# Mutational analysis of a minibinder against a Leptospira receiver domain

The target was a response regulator receiver domain protein from Leptospira.

Target sequence: MNQTTLPNLLILDDEEEIAGILGDLARQCGFEVTITHEAGVFFERLNEKTQYIILDLMIPDVDGVDVLRMLSGKKFSISVILISGADRRVLQSAEALAIQYGLKISGVLEKPIRIREYQKLLTGLISEQKTNLLILLHPGKE

Starting binder sequence: MSKEKFEKAKKAAKELTDDPEEYEELLKLAEKYDRKELVRILKKKFPGDEIDIAGNYIYIRTKDGNIYYVPTPYKKDDQ

This is the structural model for those sequences.
């Protein structure tokens, strides 16, 4: 019986091959990964266990900004990684809006994505989570 | 794998690359050689590196930490 709980990552990207590679790499980094290709399914799979989201802003069935707005209405604490193959201005606007909504942006990646940068981002998130646990266990070193 | 699947895999993998120039060279090898020969060539090019099959791709992790997803060649089905 493993007691290790892997951080939960939920991916929304309609490009199946890209989402598959992103998921495979995230599992190698130590994430429990759920991949979705449509916003409806994405929101069905989103729950209190979801800690991280990868969101491709360029999905055909919904505006990525609408996904961000709907996320801001949730009561979970979620870290969002934005991915875009679109115009840099669109990505910058979405990041700014997400911050205005009070969402935590843990990363912003422009396609084509350097796999080493993606992996560094993900391993950094795991390390940050481990550090936060240590702080909770040893609060207020004076 | 079919030519159509190879082109779809190539399109996707170009969105995820650590070294665009080296990746283009790897793609040229994938277009030229069948899977068995390609794996042999890649093992010579990346000695001691992790090379494995991942779905429609040959996965490579180099000693330097670079990762490549090289589309599995289709030529066996083309001729």
């Amino acid at each position: 019986m493993n007691q290790t709980t892997l951080p939960n990552l939920l991916i929304l990207d309609d490009e199946e091959e890209i989402a598959g590679i992103l998921g495979d790499l995230a599992r190698q980094c130590g994430f429990e990964v759920t991949i979705t290709h449509e916003a409806g399914v994405f929101f069905e799979r989103l729950n209190e266990k979801t800690q991280y989201i990868i969101l491709d802003l360029m999905i055909p069935d919904v505006d990525g900004v609408d996904v961000l707005r709907m996320l801001s209405g949730k009561k979970f604490s979620i870290s969002v990684i934005l991915i875009s193959g679109a115009d840099r201005r669109v990505l910058q606007s979405a990041e700014a809006l997400a911050i205005q909504y009070g969402l935590k942006i843990s990363g912003v990646l422009e396609k084509p994505i350097r796999i080493r940068e993606y992996q560094k981002l993900l391993t950094g998130l795991i390390s940050e989570q481990k550090t936060n646990l240590l702080i909770l266990l040893h609060p207020g070193k004076e | 794998m079919s030519k159509e699947k190879f082109e779809k895999a190539k399109k996707a993998a170009k969105e995820l690359t650590d070294d665009p120039e080296e990746y283009e060279e790897l793609l040229k090898l994938a277009e030229k050689y069948d899977r068995k020969e390609l794996v042999r060539i890649l093992k010579k090019k990346f000695p001691g590196d992790e090379i494995d099959i991942a779905g429609n791709y040959i996965y490579i992790r180099t000693k330097d930490g670079n990762i490549y997803y090289v589309p599995t060649p289709y030529k066996k089905d083309d001729q």

All structures and outcomes described here were predicted by computation, and none was measured experimentally.

1. The first candidate changed the binder's glutamate 15 to leucine and aspartate 64 to glutamine. Its predicted affinity came out behind that of the starting design, the initial reference. Glu15, in the first helix, had rested against target Ile18 and Lys111 and formed a backbone hydrogen bond with Ile113, while the backbone of loop residue Asp64 had bonded to target Arg116. The candidate could not be placed reliably on the target, and neither mutation could be blamed individually. Both were discarded.

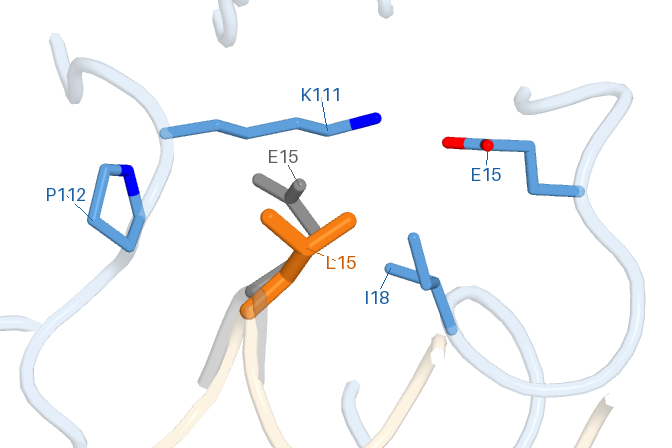
Binder glutamate 15 to leucine beside target Glu15, Ile18, Lys111 and Pro112, with the old side chain in gray, the new one in orange and target residues in blue. The close-ups each come from a single predicted structure, whose polar contacts are dashed; only those that persist from model to model count as bonds in the text.

2. The next candidate changed glutamate 15 to glutamine and threonine 17 to tyrosine. Its affinity was estimated to be higher than that of the reference. Gln15 gave up the contact with target Lys111 but stayed against Ile18, and both positions kept their backbone hydrogen bonds to target Ile113. Tyr17, in the loop after the first helix, added contact with target Pro112, and binder Tyr57 gained a hydrogen bond to target Glu17. Aromatic rings pair well with proline, which may have helped, although the mutations were not tested separately. This candidate became the reference.

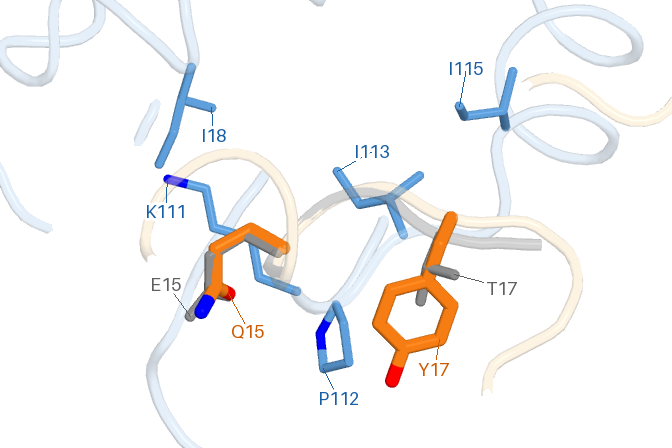
Glutamate 15 to glutamine and threonine 17 to tyrosine, with target Ile18, Lys111, Pro112, Ile113 and Ile115.

3. Introduced into this binder, leucine 16 to lysine was a large predicted setback for binding. Loop residue Leu16 had occupied a hydrophobic patch formed by target Ile21, Leu22, Ile113 and Ile115, and with lysine no dependable binding mode emerged. Burying a charge among these aliphatic side chains was probably too costly. Leucine was retained.

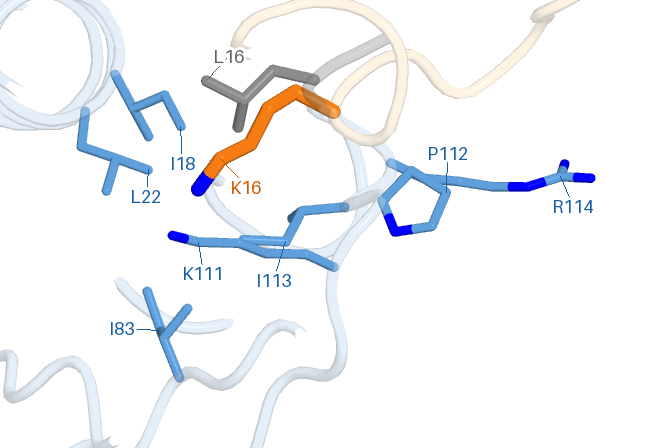
Leucine 16 to lysine, superimposed on the earlier design's pose, near target Ile18, Leu22, Ile83 and Ile113.

4. With arginine 61 changed to tyrosine, modelled engagement of the target waned sharply. Arg61, on the second strand, had formed a hydrogen bond with target Gln28, whereas the candidate's position on the target was uncertain. A rigid ring may have fitted poorly where a flexible, charged side chain had lain, but the contacts did not establish a cause. The reference was unchanged.

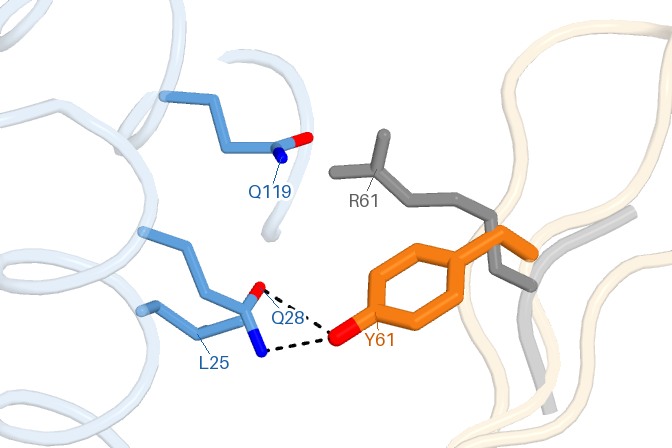
Arginine 61 to tyrosine, with target Leu25, Gln28 and Gln119.

5. Leucine 16 to valine improved predicted binding. Val16 still met target Ile21, Leu22 and Ile115 but no longer reached Ile113, and binder Asp18 gained a backbone hydrogen bond to target Arg114. Unlike lysine, valine kept the site nonpolar, and its smaller size may have let the loop settle more comfortably against the target. The mutation was carried forward.

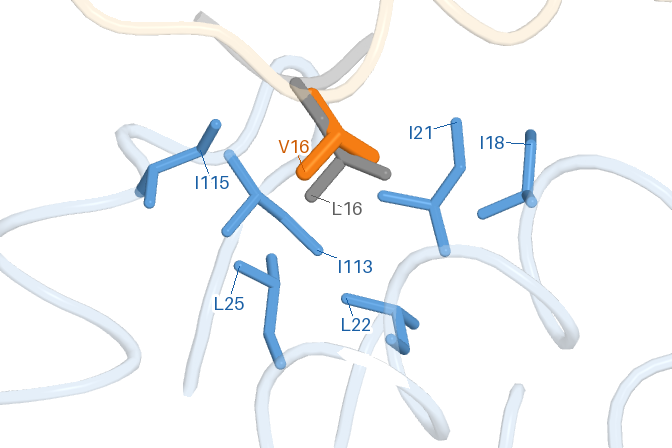
Leucine 16 to valine among target Ile18, Ile21, Leu22, Leu25, Ile113 and Ile115.

6. The computed affinity of the isoleucine 67 to leucine candidate came out far behind that of the reference. Ile67, on the third strand, had lain against target Leu25 and Ile115, and its replacement left the complex without a well-defined arrangement. The two side chains are similarly hydrophobic, so shape was the likelier cause: isoleucine branches next to the backbone, which suits a strand and may have matched this surface better. Isoleucine was kept.

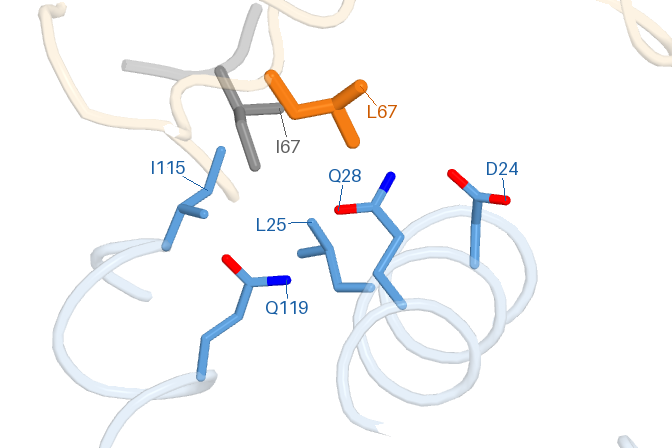
Isoleucine 67 to leucine, with target Asp24, Leu25, Gln28, Ile115 and Gln119.

7. Lysine 8 to tyrosine was combined with tyrosine 69 to leucine. The candidate's affinity was estimated to be far lower than that of the reference. Position 8, in the first helix, only grazed target Glu17 with either side chain. Tyr69, on the third strand, had covered target Ile21, Asp24 and Leu25 and formed hydrogen bonds with Asp24 and Gln28, but Leu69 reached only Ile21. Binder Tyr59 shifted from target Gln28 to Asp24 and Leu25, while Val16 lost target Leu22 and Asp18 lost its backbone bond to Arg114. The contacts pointed to position 69, without isolating it. Neither mutation was adopted.

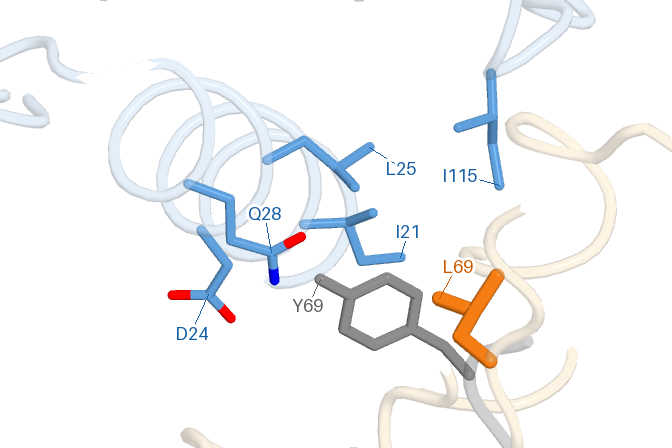
Tyrosine 69 to leucine, with target Ile21, Asp24, Leu25, Gln28 and Ile115.

8. Introduced together, aspartate 18 to serine and tyrosine 69 to phenylalanine were a major setback for predicted binding. Loop residue Asp18 had formed hydrogen bonds along target Arg114, Ile115 and Arg116, a positively charged stretch well suited to a carboxylate. Ser18 merely touched Ile115. Phe69 contacted target Ile21 and Ile115 but lacked the hydroxyl that had bonded to Asp24 and Gln28. Binder Val16 and Ile67 also lost target Ile115, and new bonds from Tyr59 to target Asp24 and from Gly65 to target Gln119 evidently did not compensate. Either mutation could have contributed, and both were dropped.

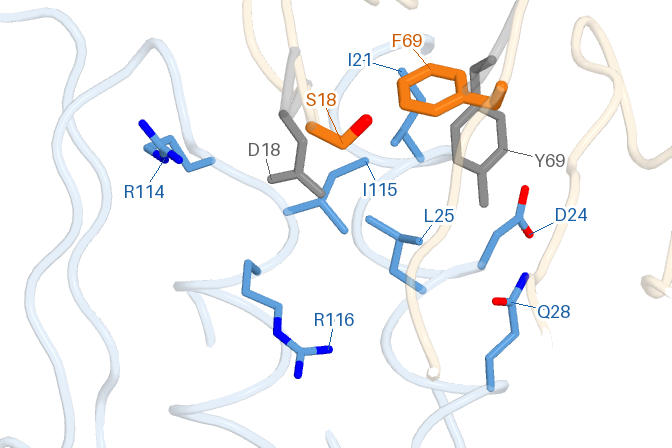
Tyrosine 69 to phenylalanine and aspartate 18 to serine, with target Ile21, Asp24, Leu25, Gln28, Arg114, Ile115 and Arg116.

9. When tyrosine 74 was changed to aspartate, predicted engagement of the target weakened greatly. Neither side chain at this loop position made persistent contact with the target, so the contacts did not explain the result. Tyr74 may have supported the binder's own fold, and it was retained.

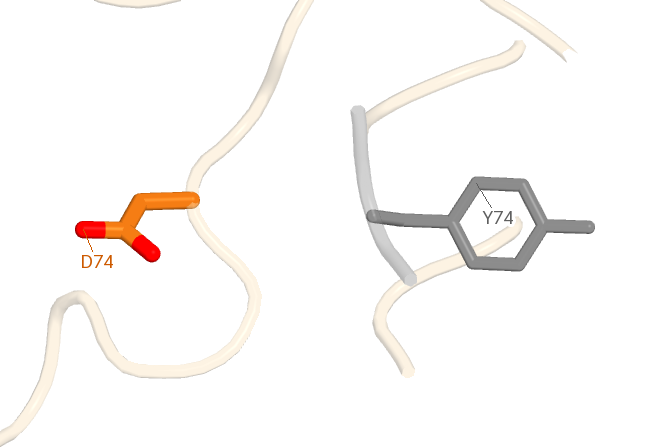
Tyrosine 74 to aspartate, with the earlier binder superimposed on the new pose and no target residue near enough to be drawn.

10. Alanine 54 to lysine strengthened modelled binding. Ala54, on the first strand, had made no lasting contact with the target, whereas Lys54 reached target Asp24 and formed a salt bridge with it. The backbone bond from binder Asp18 to target Arg114 was lost, but pairing a long, positive side chain with the aspartate appeared to outweigh this. The candidate became the reference.

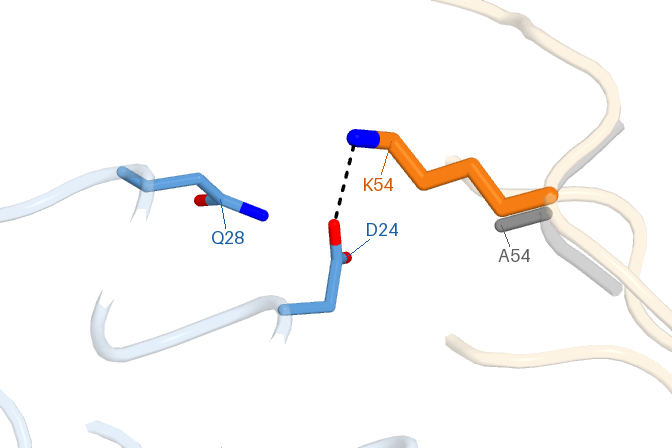
Alanine 54 to lysine, with target Asp24 and Gln28.

11. Tyrosine 69 to phenylalanine was then tested alone, and the predicted affinity came out far behind that of the reference. The ring still lay against target Ile21, Asp24 and Leu25, but the hydrogen bonds to Asp24 and Gln28 were gone. Binder Lys54 also sat less closely against target Asp24, and Tyr57 lost its bond to target Glu17. Since only the hydroxyl had been removed, this candidate indicated its importance, consistent with both earlier replacements at this position. Tyrosine was kept.

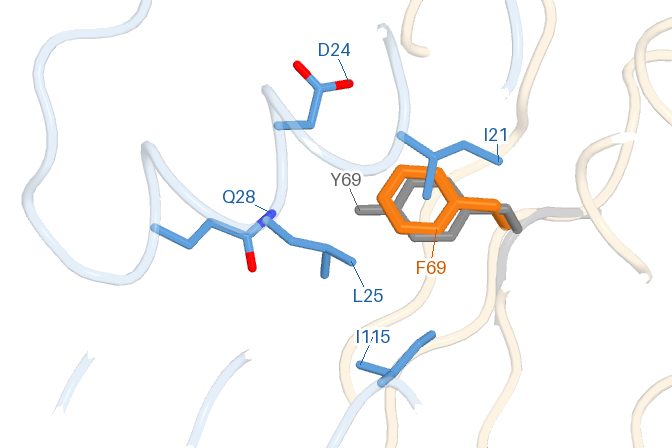
Tyrosine 69 to phenylalanine, with target Ile21, Asp24, Leu25, Gln28 and Ile115.

12. The affinity of the alanine 12 to lysine candidate was estimated to be much lower than that of the reference. Ala12 had sat where the binder's first helix met target Glu17 and Ile18, and no trustworthy complex was obtained with lysine. Although the glutamate offered a possible charge partner, there was probably too little room for a long side chain. The mutation was discarded.

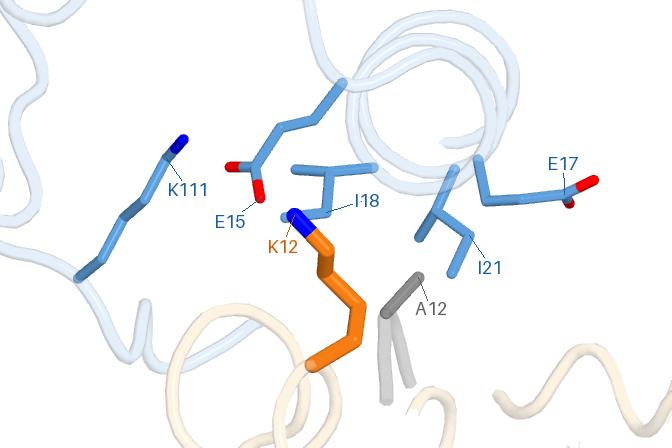
Alanine 12 to lysine, superimposed on the earlier design's pose, near target Glu15, Glu17, Ile18, Ile21 and Lys111.

13. Introduced as a pair, tyrosine 23 to leucine and leucine 27 to isoleucine were a predicted improvement for binding. Both positions lay in the binder's second helix and had no sustained contact with the target before or after. The interface therefore offered no explanation, although altered packing within the binder was a possibility. Neither mutation could be credited alone, and both entered the reference.

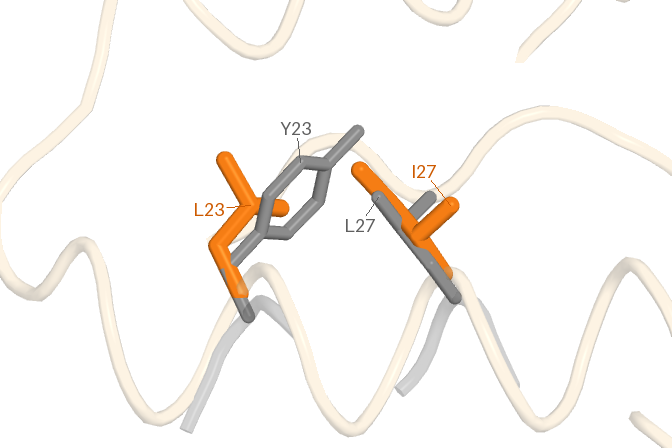
Tyrosine 23 to leucine and leucine 27 to isoleucine, with no target residue close enough to be shown.

14. With tyrosine 57 changed to lysine, computed engagement of the target fell steeply. Tyr57, on the second strand, had rested against target Ile21 and formed a hydrogen bond with Glu17. Lys57 did neither and instead made a salt bridge with target Asp24, which binder Lys54 no longer contacted. Binder Asn56 also lost its bond to target Glu17. The new lysine thus seemed only to take over an existing charge pair, at the expense of the ring's interactions. The reference stood.

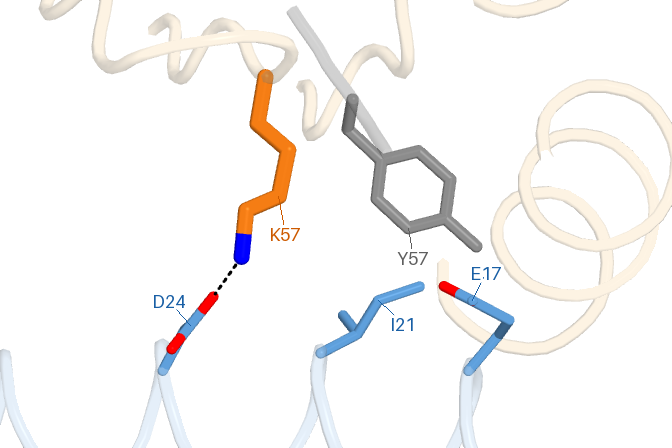
Tyrosine 57 to lysine, with target Glu17, Ile21 and Asp24.

15. Aspartate 18 to glutamate, together with isoleucine 67 to phenylalanine, impaired predicted binding. Asp18 had by now formed a salt bridge with target Arg116 and recovered its backbone bond to Arg114. Glu18 kept these and added a salt bridge with Arg114, but lost its contact and hydrogen bond with target Ile115. Phe67 retained target Leu25 and Ile115 and extended to Gln119. Elsewhere, binder Tyr57 lost its bond to target Glu17, and Tyr59 lay less closely against target Gln28. The larger side chains may have disturbed a close fit, though their effects could not be separated. Neither was carried forward.

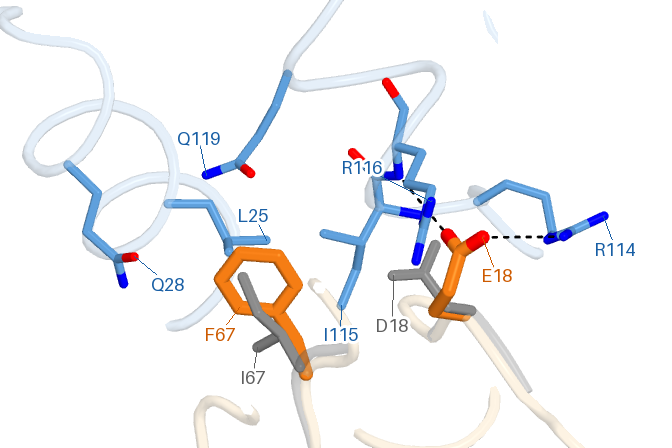
Aspartate 18 to glutamate and isoleucine 67 to phenylalanine, with target Leu25, Gln28, Arg114, Ile115, Arg116 and Gln119.

16. The predicted affinity of the arginine 61 to lysine candidate came out about even with that of the reference. In this background Arg61 only brushed target Gln28, and Lys61 did the same. Taken with the earlier tyrosine candidate, this suggested that a flexible, positive side chain mattered more here than a particular hydrogen bond. Arginine was retained.

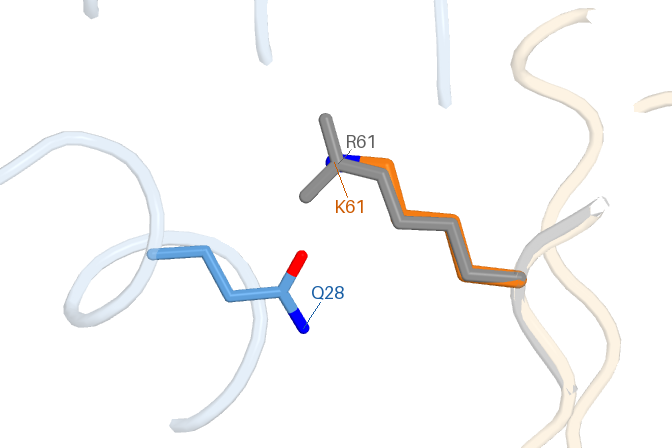
Arginine 61 to lysine, with target Gln28.

The best design overall was candidate 13, which carried Gln15, Val16, Tyr17, Leu23, Ile27 and Lys54. It was predicted to bind far better than the starting design, and its interface was modelled with confidence.

Final binder sequence: MSKEKFEKAKKAAKQVYDDPEELEELIKLAEKYDRKELVRILKKKFPGDEIDIKGNYIYIRTKDGNIYYVPTPYKKDDQ

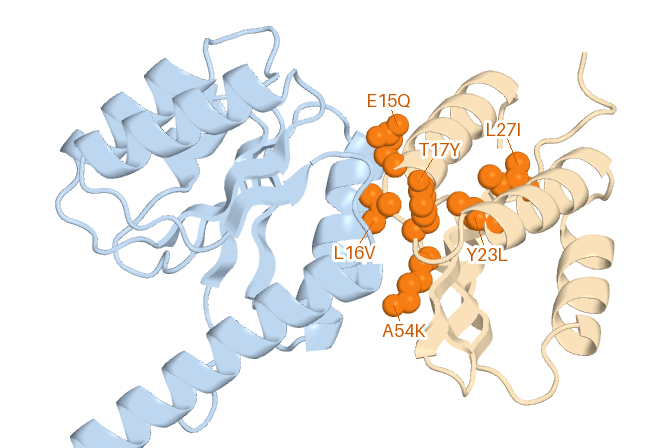
The whole final complex, with the target in pale blue, the binder in pale orange and the side chains that differ from the starting design as orange spheres.

The predictions favored a binder that covered the target's hydrophobic surface at Ile18, Ile21, Leu22, Leu25 and Ile115 with closely fitted nonpolar side chains: alanine at binder position 12, valine at 16 and isoleucine at 67. Along the target segment from Pro112 to Arg116, they favored backbone hydrogen bonds from binder positions 15 and 17, occupied by glutamine and tyrosine, and an aspartate at 18 facing Arg116, which binder Asp64 and Asn66 also engaged. On the target helix bearing Glu17, Asp24 and Gln28, the preferred design used tyrosines at 57 and 69 to combine ring contact with hydrogen bonding, supported by Asn56 and Tyr59, and a lysine at 54 to pair with Asp24. Position 61 accepted either arginine or lysine.

The predictions disfavored lysine at binder positions 12, 16 and 57, tyrosine at 61, leucine at 67 and loss of the hydroxyl at 69. Serine or glutamate at 18 and phenylalanine at 67 were also unfavorable, though only tested alongside other mutations. Positions away from the interface could not be treated as neutral either: the predictions favored keeping Tyr74 and pairing Leu23 with Ile27, for reasons the contacts did not reveal.